# Mutating a minibinder against an M24 family peptidase

The starting design is a helical minibinder of 83 residues, modelled with its second, third and fourth helices against a peptidase M24 family protein from an Anaerolineae bacterium.

Target sequence: MALLRMRKDAGELARMRRAVAVAEAALRAALSQLQAGMTEREVAGLLMVEILRAGGEGVPFQPIIVAGPNAASPHAVPSDRPIRPGETVVIDCGATVEGYASDITRTVAIGRLPEEMIQVYEVVREANAAGLARAGPGVAAQEVDRAARAVIEAGGYGAYFIHRTGHGLGLEGHEPPYIVEGNQEPLQAGMTFTVEPGIYLPGRGGVRIEDDVVVTSEGAESLTTFPRELTVL

Starting binder: SAEKLMEELDNLSYSPENLESSFFVLFAFMNFLETSPEKVDKILKEVPYPEYKYELPKKTEKEQKEILKELKKKFKKIFKELQ

Predicted starting complex, target first:
Amino acid sequence: MALLRMRKDAGELARMRRAVAVAEAALRAALSQLQAGMTEREVAGLLMVEILRAGGEGVPFQPIIVAGPNAASPHAVPSDRPIRPGETVVIDCGATVEGYASDITRTVAIGRLPEEMIQVYEVVREANAAGLARAGPGVAAQEVDRAARAVIEAGGYGAYFIHRTGHGLGLEGHEPPYIVEGNQEPLQAGMTFTVEPGIYLPGRGGVRIEDDVVVTSEGAESLTTFPRELTVL
Amino acid sequence: SAEKLMEELDNLSYSPENLESSFFVLFAFMNFLETSPEKVDKILKEVPYPEYKYELPKKTEKEQKEILKELKKKFKKIFKELQ
Repeated sequence: MALLRMRKDAGELARMRRAVAVAEAALRAALSQLQAGMTEREVAGLLMVEILRAGGEGVPFQPIIVAGPNAASPHAVPSDRPIRPGETVVIDCGATVEGYASDITRTVAIGRLPEEMIQVYEVVREANAAGLARAGPGVAAQEVDRAARAVIEAGGYGAYFIHRTGHGLGLEGHEPPYIVEGNQEPLQAGMTFTVEPGIYLPGRGGVRIEDDVVVTSEGAESLTTFPRELTVL
Repeated sequence: SAEKLMEELDNLSYSPENLESSFFVLFAFMNFLETSPEKVDKILKEVPYPEYKYELPKKTEKEQKEILKELKKKFKKIFKELQ
């Protein structure tokens, strides 16, 4: 039962690609309207509206919009805090389409970031790429986590990456496989999961970059295609 | 509140599964108290997440319990000093 849900057939993948397209369209629309002075909660509300406008049938989780200091807590929720210039904004959302979930995180800058936060962003982007590159058929799930984590450790931020690299998704927003140390289960073609390394610096900010990936016959492919380069608003 | 965060720490079980939750509480606490970046870095040198995450599963069950118990003591000391 669990194994059948983990490996998606072509029809299931098509539904997941539609769920991704909805989430990415909503993200694009929300970013075009986002500006300093809006509160985290206002942007979360805007994103929810844009998910519905893009054809989302629901959300697999409440959208997360957290900026500046609030972005330094991995599970922070949107607040009435206004978003300010010089801050990173972590935007984590997904859509449900025909019962299937998507899950995407992008971090954007409001104006010029401190140099450290630019460096942190690049380390996370490289870690995300390393996780995707490591994924493939026969690869133990923990090896994807190790690949992403090694980049962050090499960047000097290992103590600030305090969660697993990813989790499976499909009919559930969170399901196996879990991309975590200790999971030696080999990945198989058709398995779908997130690659979402993050660095969280209390008092300074945080960055997470998340993609939905599918294991192919020769490696892995990102279902999410939204640009990973730092967007400055 | 700080009191609720301390209660969450006190109620954590000693297991590898709760390690992430423990560190989430620590980060939330440091954020809530607006702890300076210099002090945050010093604290995280004392309780480095990767050392616990990667090394703990390699230990015996008895060693794991002892390590997590000591980590909990370090967290309580840190939380008290931050207040």

On binder helix 2, F23, F24 and F27 gather around target I162, flanked by E20 and N31, which hydrogen-bond to the target backbone. Helix 3 meets target Y160, P202 and R204, while helix 4 reaches from target F161 and I162 toward R149 and E181.

All structures are computer-generated, and effects on binding are predicted from them rather than measured. Each candidate is made from, and compared with, the parent sequence, meaning the best design so far. Mutated positions always belong to the binder.

## Y to F at position 54

Changing Y to F at position 54 is predicted to be strongly deleterious. Y54 lies against target R149 and E181 and hydrogen-bonds to R149. Phenylalanine keeps the ring without its hydroxyl and may suit this charged patch less well, but the candidate has no reliable pose to show why it fares so poorly.

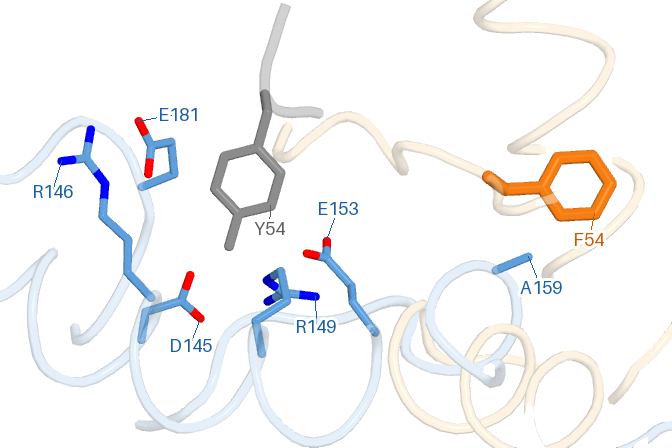
Y to F at position 54, overlaid on the parent pose near target R149 and E181, with the old side chain gray, the new one orange and target residues blue. The close-ups each come from a single predicted structure, whose polar contacts are dashed; the text counts only contacts that most of the models share.

## F to L at position 27

The candidate with F to L at position 27 ranks far lower. F27 touches target Y160, I162, Y200 and P202, whereas the mutant cannot be placed with confidence. The smaller leucine probably covers this hydrophobic surface less fully than a flat ring does.

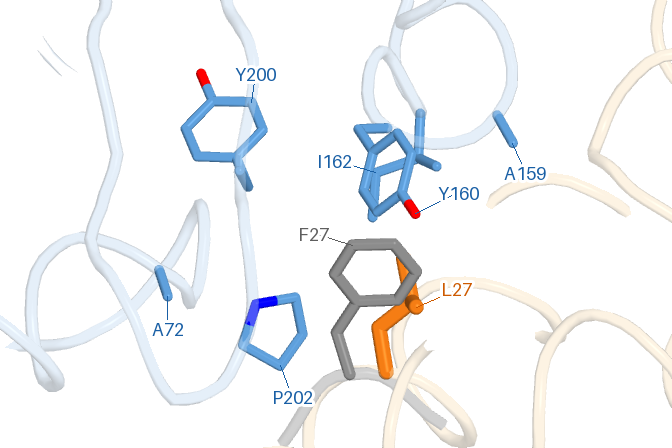
F to L at position 27 on the parent pose, among target Y160, I162, Y200 and P202.

## E to S at position 20

E to S at position 20 is predicted to be very damaging. E20 rests on target H163 and hydrogen-bonds to the backbone of R164. Serine may be too short to reach that backbone, although its own contacts are uncertain.

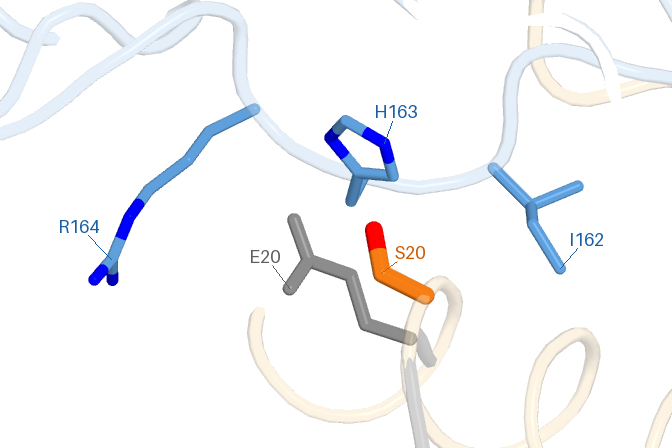
E to S at position 20 on the parent pose, beside target I162, H163 and R164.

## E to F at position 20

With E to F at position 20, the modelled interface deteriorates sharply. No dependable pose emerges. A phenyl ring offers bulk to set against target H163, but cannot accept the backbone hydrogen bond, which may account for the loss.

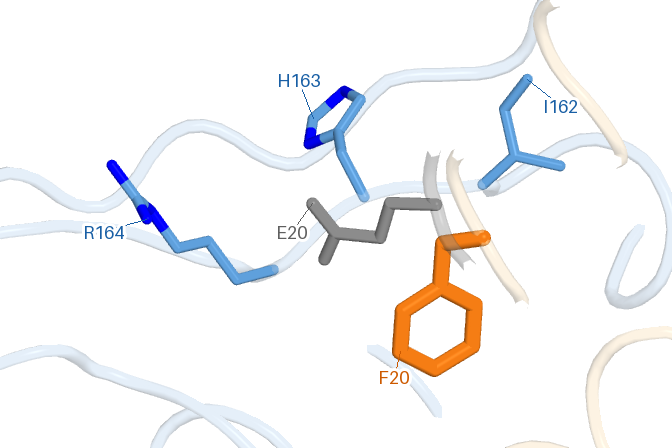
E to F at position 20 on the parent pose, with target I162, H163 and R164.

## F to M at position 23

Mutating F to M at position 23 is predicted to be harmful, though less so than the preceding changes. F23 contacts only target I162. The candidate's placement is uncertain, but flexible methionine may cover that isoleucine less effectively than a rigid ring.

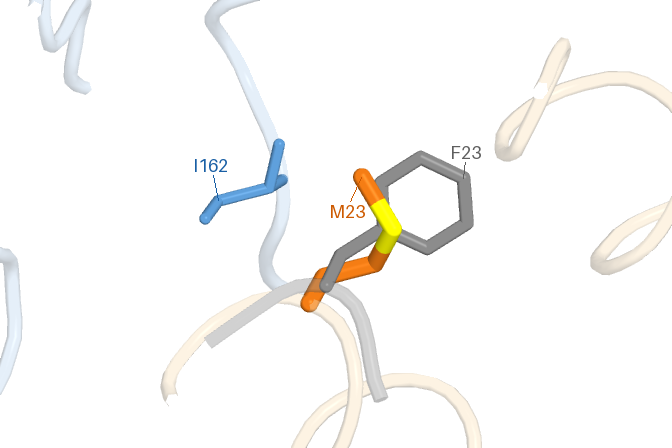
F to M at position 23, next to target I162.

## E to Y at position 20

E to Y at position 20 ranks far below the parent sequence. Tyrosine can form hydrogen bonds, yet no convincing pose shows it replacing glutamate at the backbone of target R164. Shape or negative charge may matter here as well as polarity.

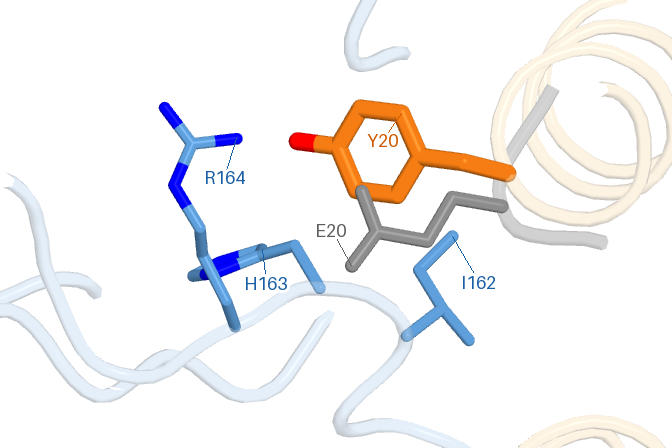
E to Y at position 20, near target I162, H163 and R164.

## Y to W at position 49

Y to W at position 49 is predicted to be highly deleterious. Y49, on helix 4, sits against target F161 and I162. The larger indole may not fit the same space, though the mutant's pose is too uncertain to establish a clash.

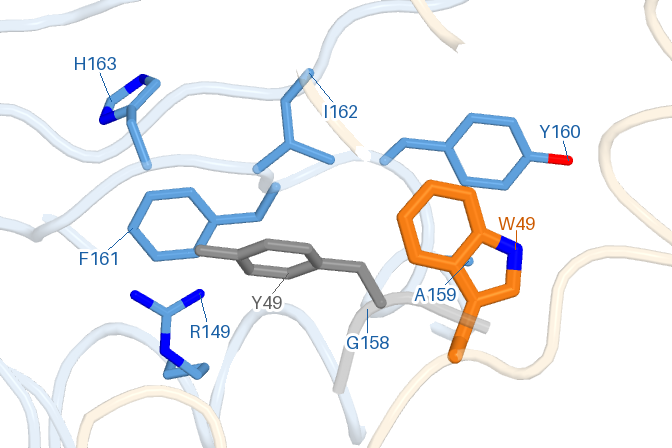
Y to W at position 49 on the parent pose, near target F161, I162 and H163.

## E to A at position 20

The change from E to A at position 20 also ranks far lower. Alanine cannot make glutamate's hydrogen bond to target R164, and the binder finds no settled placement. Small and large replacements have now fared badly, suggesting a specific preference for the carboxylate and its reach.

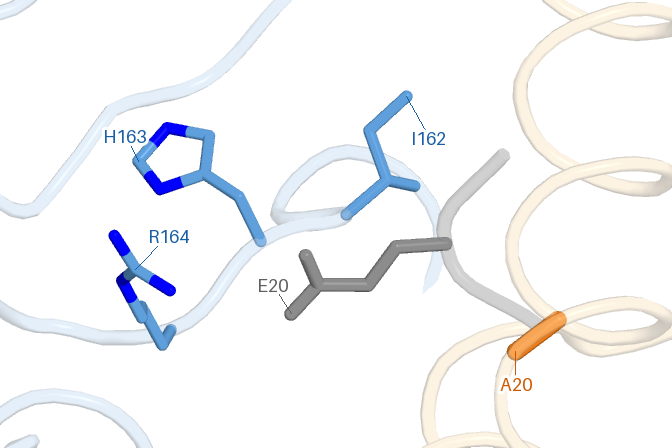
E to A at position 20 on the parent pose, alongside target I162, H163 and R164.

## D to Y at position 41

D to Y at position 41 is predicted to be severely damaging. D41, on helix 3, hydrogen-bonds to target Y160 and forms a salt bridge with R204. Tyrosine removes the charge and adds considerable bulk, and without a trustworthy pose these effects cannot be separated.

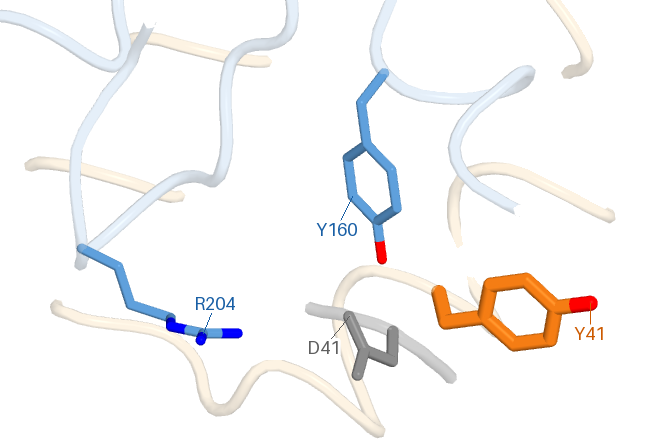
D to Y at position 41, with target Y160 and R204.

## F to H at position 24, F to I at position 27 and Y to I at position 49

Combining F to H at position 24, F to I at position 27 and Y to I at position 49 makes the modelled interface deteriorate greatly. All three original rings touch target I162, and the replacements have no reliably defined contacts. Disruption of this aromatic cluster is a plausible cause, but no single mutation can be blamed.

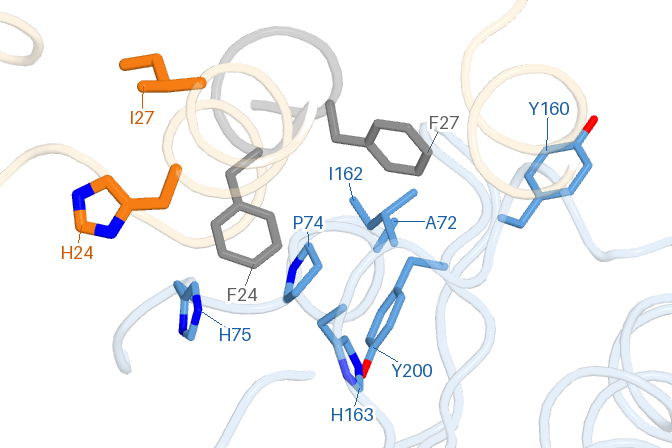
F to H at position 24 and F to I at position 27 on the parent pose, near target P74, H75, I162 and Y200.

## F to Q at position 24

F to Q at position 24 is predicted to be beneficial. Glutamine retains the contacts with target P74 and H75 but gives up those with I162 and H163. An amide may be comfortable beside histidine, but the contacts do not explain the gain. This candidate replaces the starting design as the parent sequence.

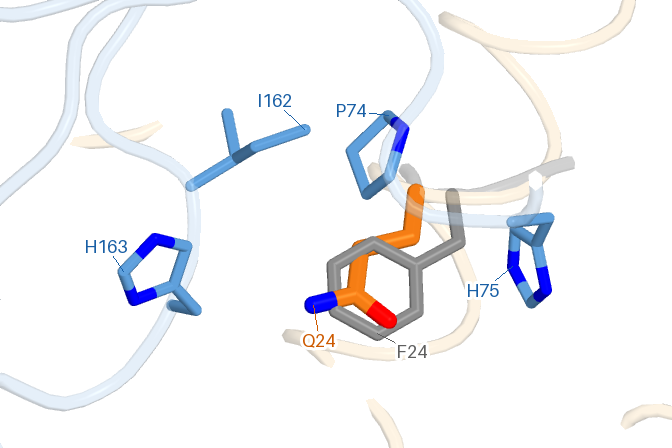
F to Q at position 24, among target P74, H75, I162 and H163.

## F to L at position 27, N to D at position 31 and L to A at position 44

Together, F to L at position 27, N to D at position 31 and L to A at position 44 are predicted to be very harmful. Binder F27 and L44 both touch target Y160, and both become smaller. N31 hydrogen-bonds to the backbone of target P69 and G203, and aspartate lacks its donor group. The new pose is unresolved, and leucine at position 27, already damaging alone, could be enough to explain the result.

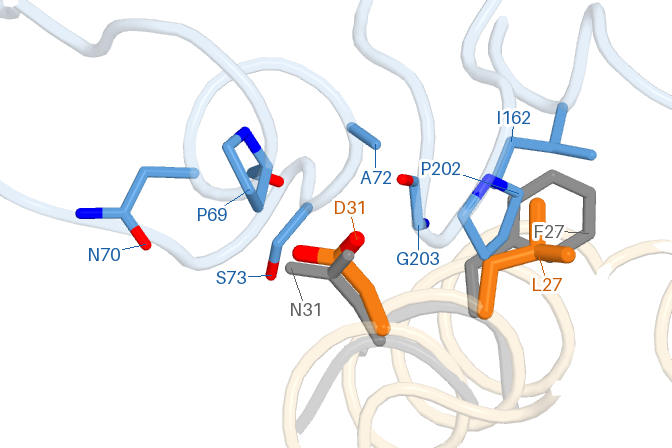
F to L at position 27 and N to D at position 31 on the parent pose, near target P69, I162, P202 and G203.

## K to R at position 53

With K to R at position 53, the modelled interface improves greatly. The lysine on helix 4 has no persistent target contact, whereas arginine lies against target V180 and E181, perhaps helped by its broad, flat end group.

Elsewhere, binder V40, L44 and P57 gain contacts with target Y160, A159 and G182, respectively. Binder D41 loses its hydrogen bond and salt bridge, and Y54 its hydrogen bond to target R149, so those bonds appear dispensable in this setting. The parent sequence now carries Q24 and R53.

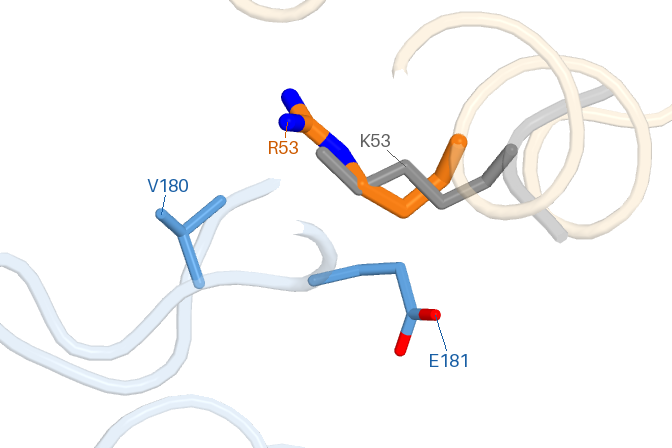
K to R at position 53, beside target V180 and E181.

## Y to N at position 14, Q to F at position 24 and R to Y at position 53

The combination of Y to N at position 14, Q to F at position 24 and R to Y at position 53 is predicted to be advantageous. Position 14, in a loop, has no lasting target contact before or after. The restored F24 again reaches target I162 and H163. Y53 keeps the contacts with target V180 and E181, touches and hydrogen-bonds to D145 and R149, and also bonds to the E181 backbone.

Binder E20 gains a salt bridge with target R164, and binder Y54 gains packing against R149 and a hydrogen bond to E153, while binder V40 loses contact with target Y160. The network around Y53 may contribute, but no mutation is isolated here. All three are carried forward.

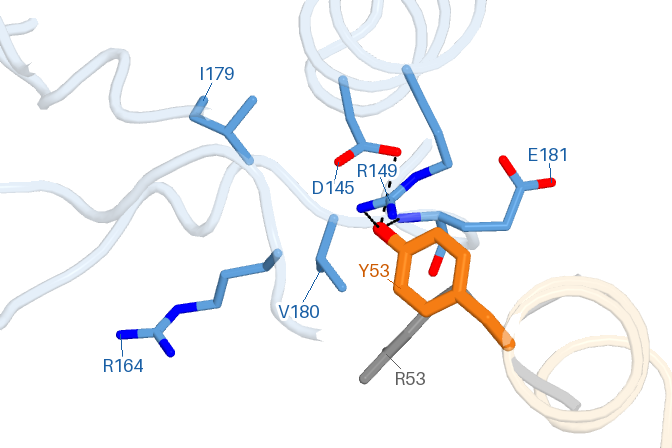
R to Y at position 53, among target D145, R149, V180 and E181.

## Y to L at position 49

The candidate with Y to L at position 49 ranks far lower. Y49 still touches target F161 and I162 in the parent sequence, while the mutant has no credible pose. Since tryptophan is also damaging, this site seems to favor tyrosine's shape or hydroxyl over hydrophobicity alone. Y49 is retained.

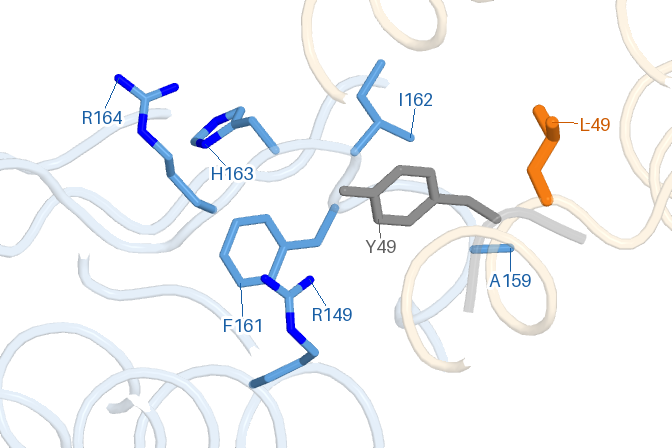
Y to L at position 49 on the parent pose, near target F161, I162 and H163.

## The resulting design and the target's preferences

The best design overall is: SAEKLMEELDNLSNSPENLESSFFVLFAFMNFLETSPEKVDKILKEVPYPEYYYELPKKTEKEQKEILKELKKKFKKIFKELQ

It differs from the start by Y to N at position 14 and K to Y at position 53, with position 24 back at phenylalanine. It ranks far higher than the starting design, and its interface is confidently predicted, including a hydrogen bond from binder E8 to target H75.

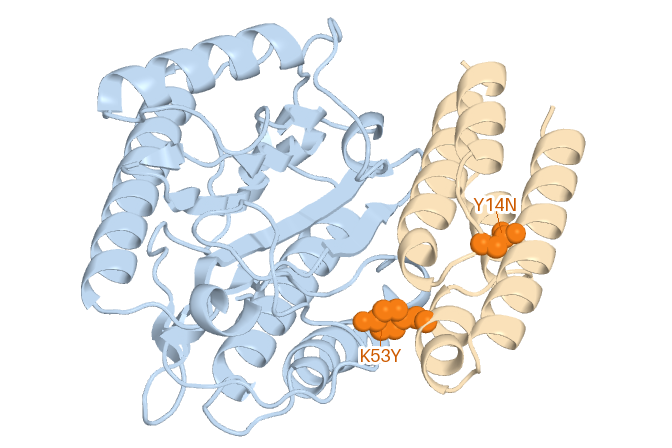
The final complex, with the target pale blue, the binder pale orange and the side chains that differ from the start as orange spheres.

The predictions favor an aromatic core of binder F23, F27 and Y49 around target I162. Position 24 is more permissive: glutamine ranks higher as a single mutation, while phenylalanine appears in the best combination. Around the core, the favored designs keep E20 and N31 for hydrogen bonds to the target backbone and L44 for packing, although the latter two are never varied alone.

On helix 4, the predictions favor tyrosine at position 54 and a large, polar side chain at position 53 that reaches target V180 and E181, either arginine or, in the best design, tyrosine. They disfavor exchanging the rings at positions 23, 27 and 49 for nonaromatic side chains, enlarging position 49 to tryptophan, replacing E20 with small or aromatic residues, placing tyrosine at position 41, and removing the hydroxyl of Y54.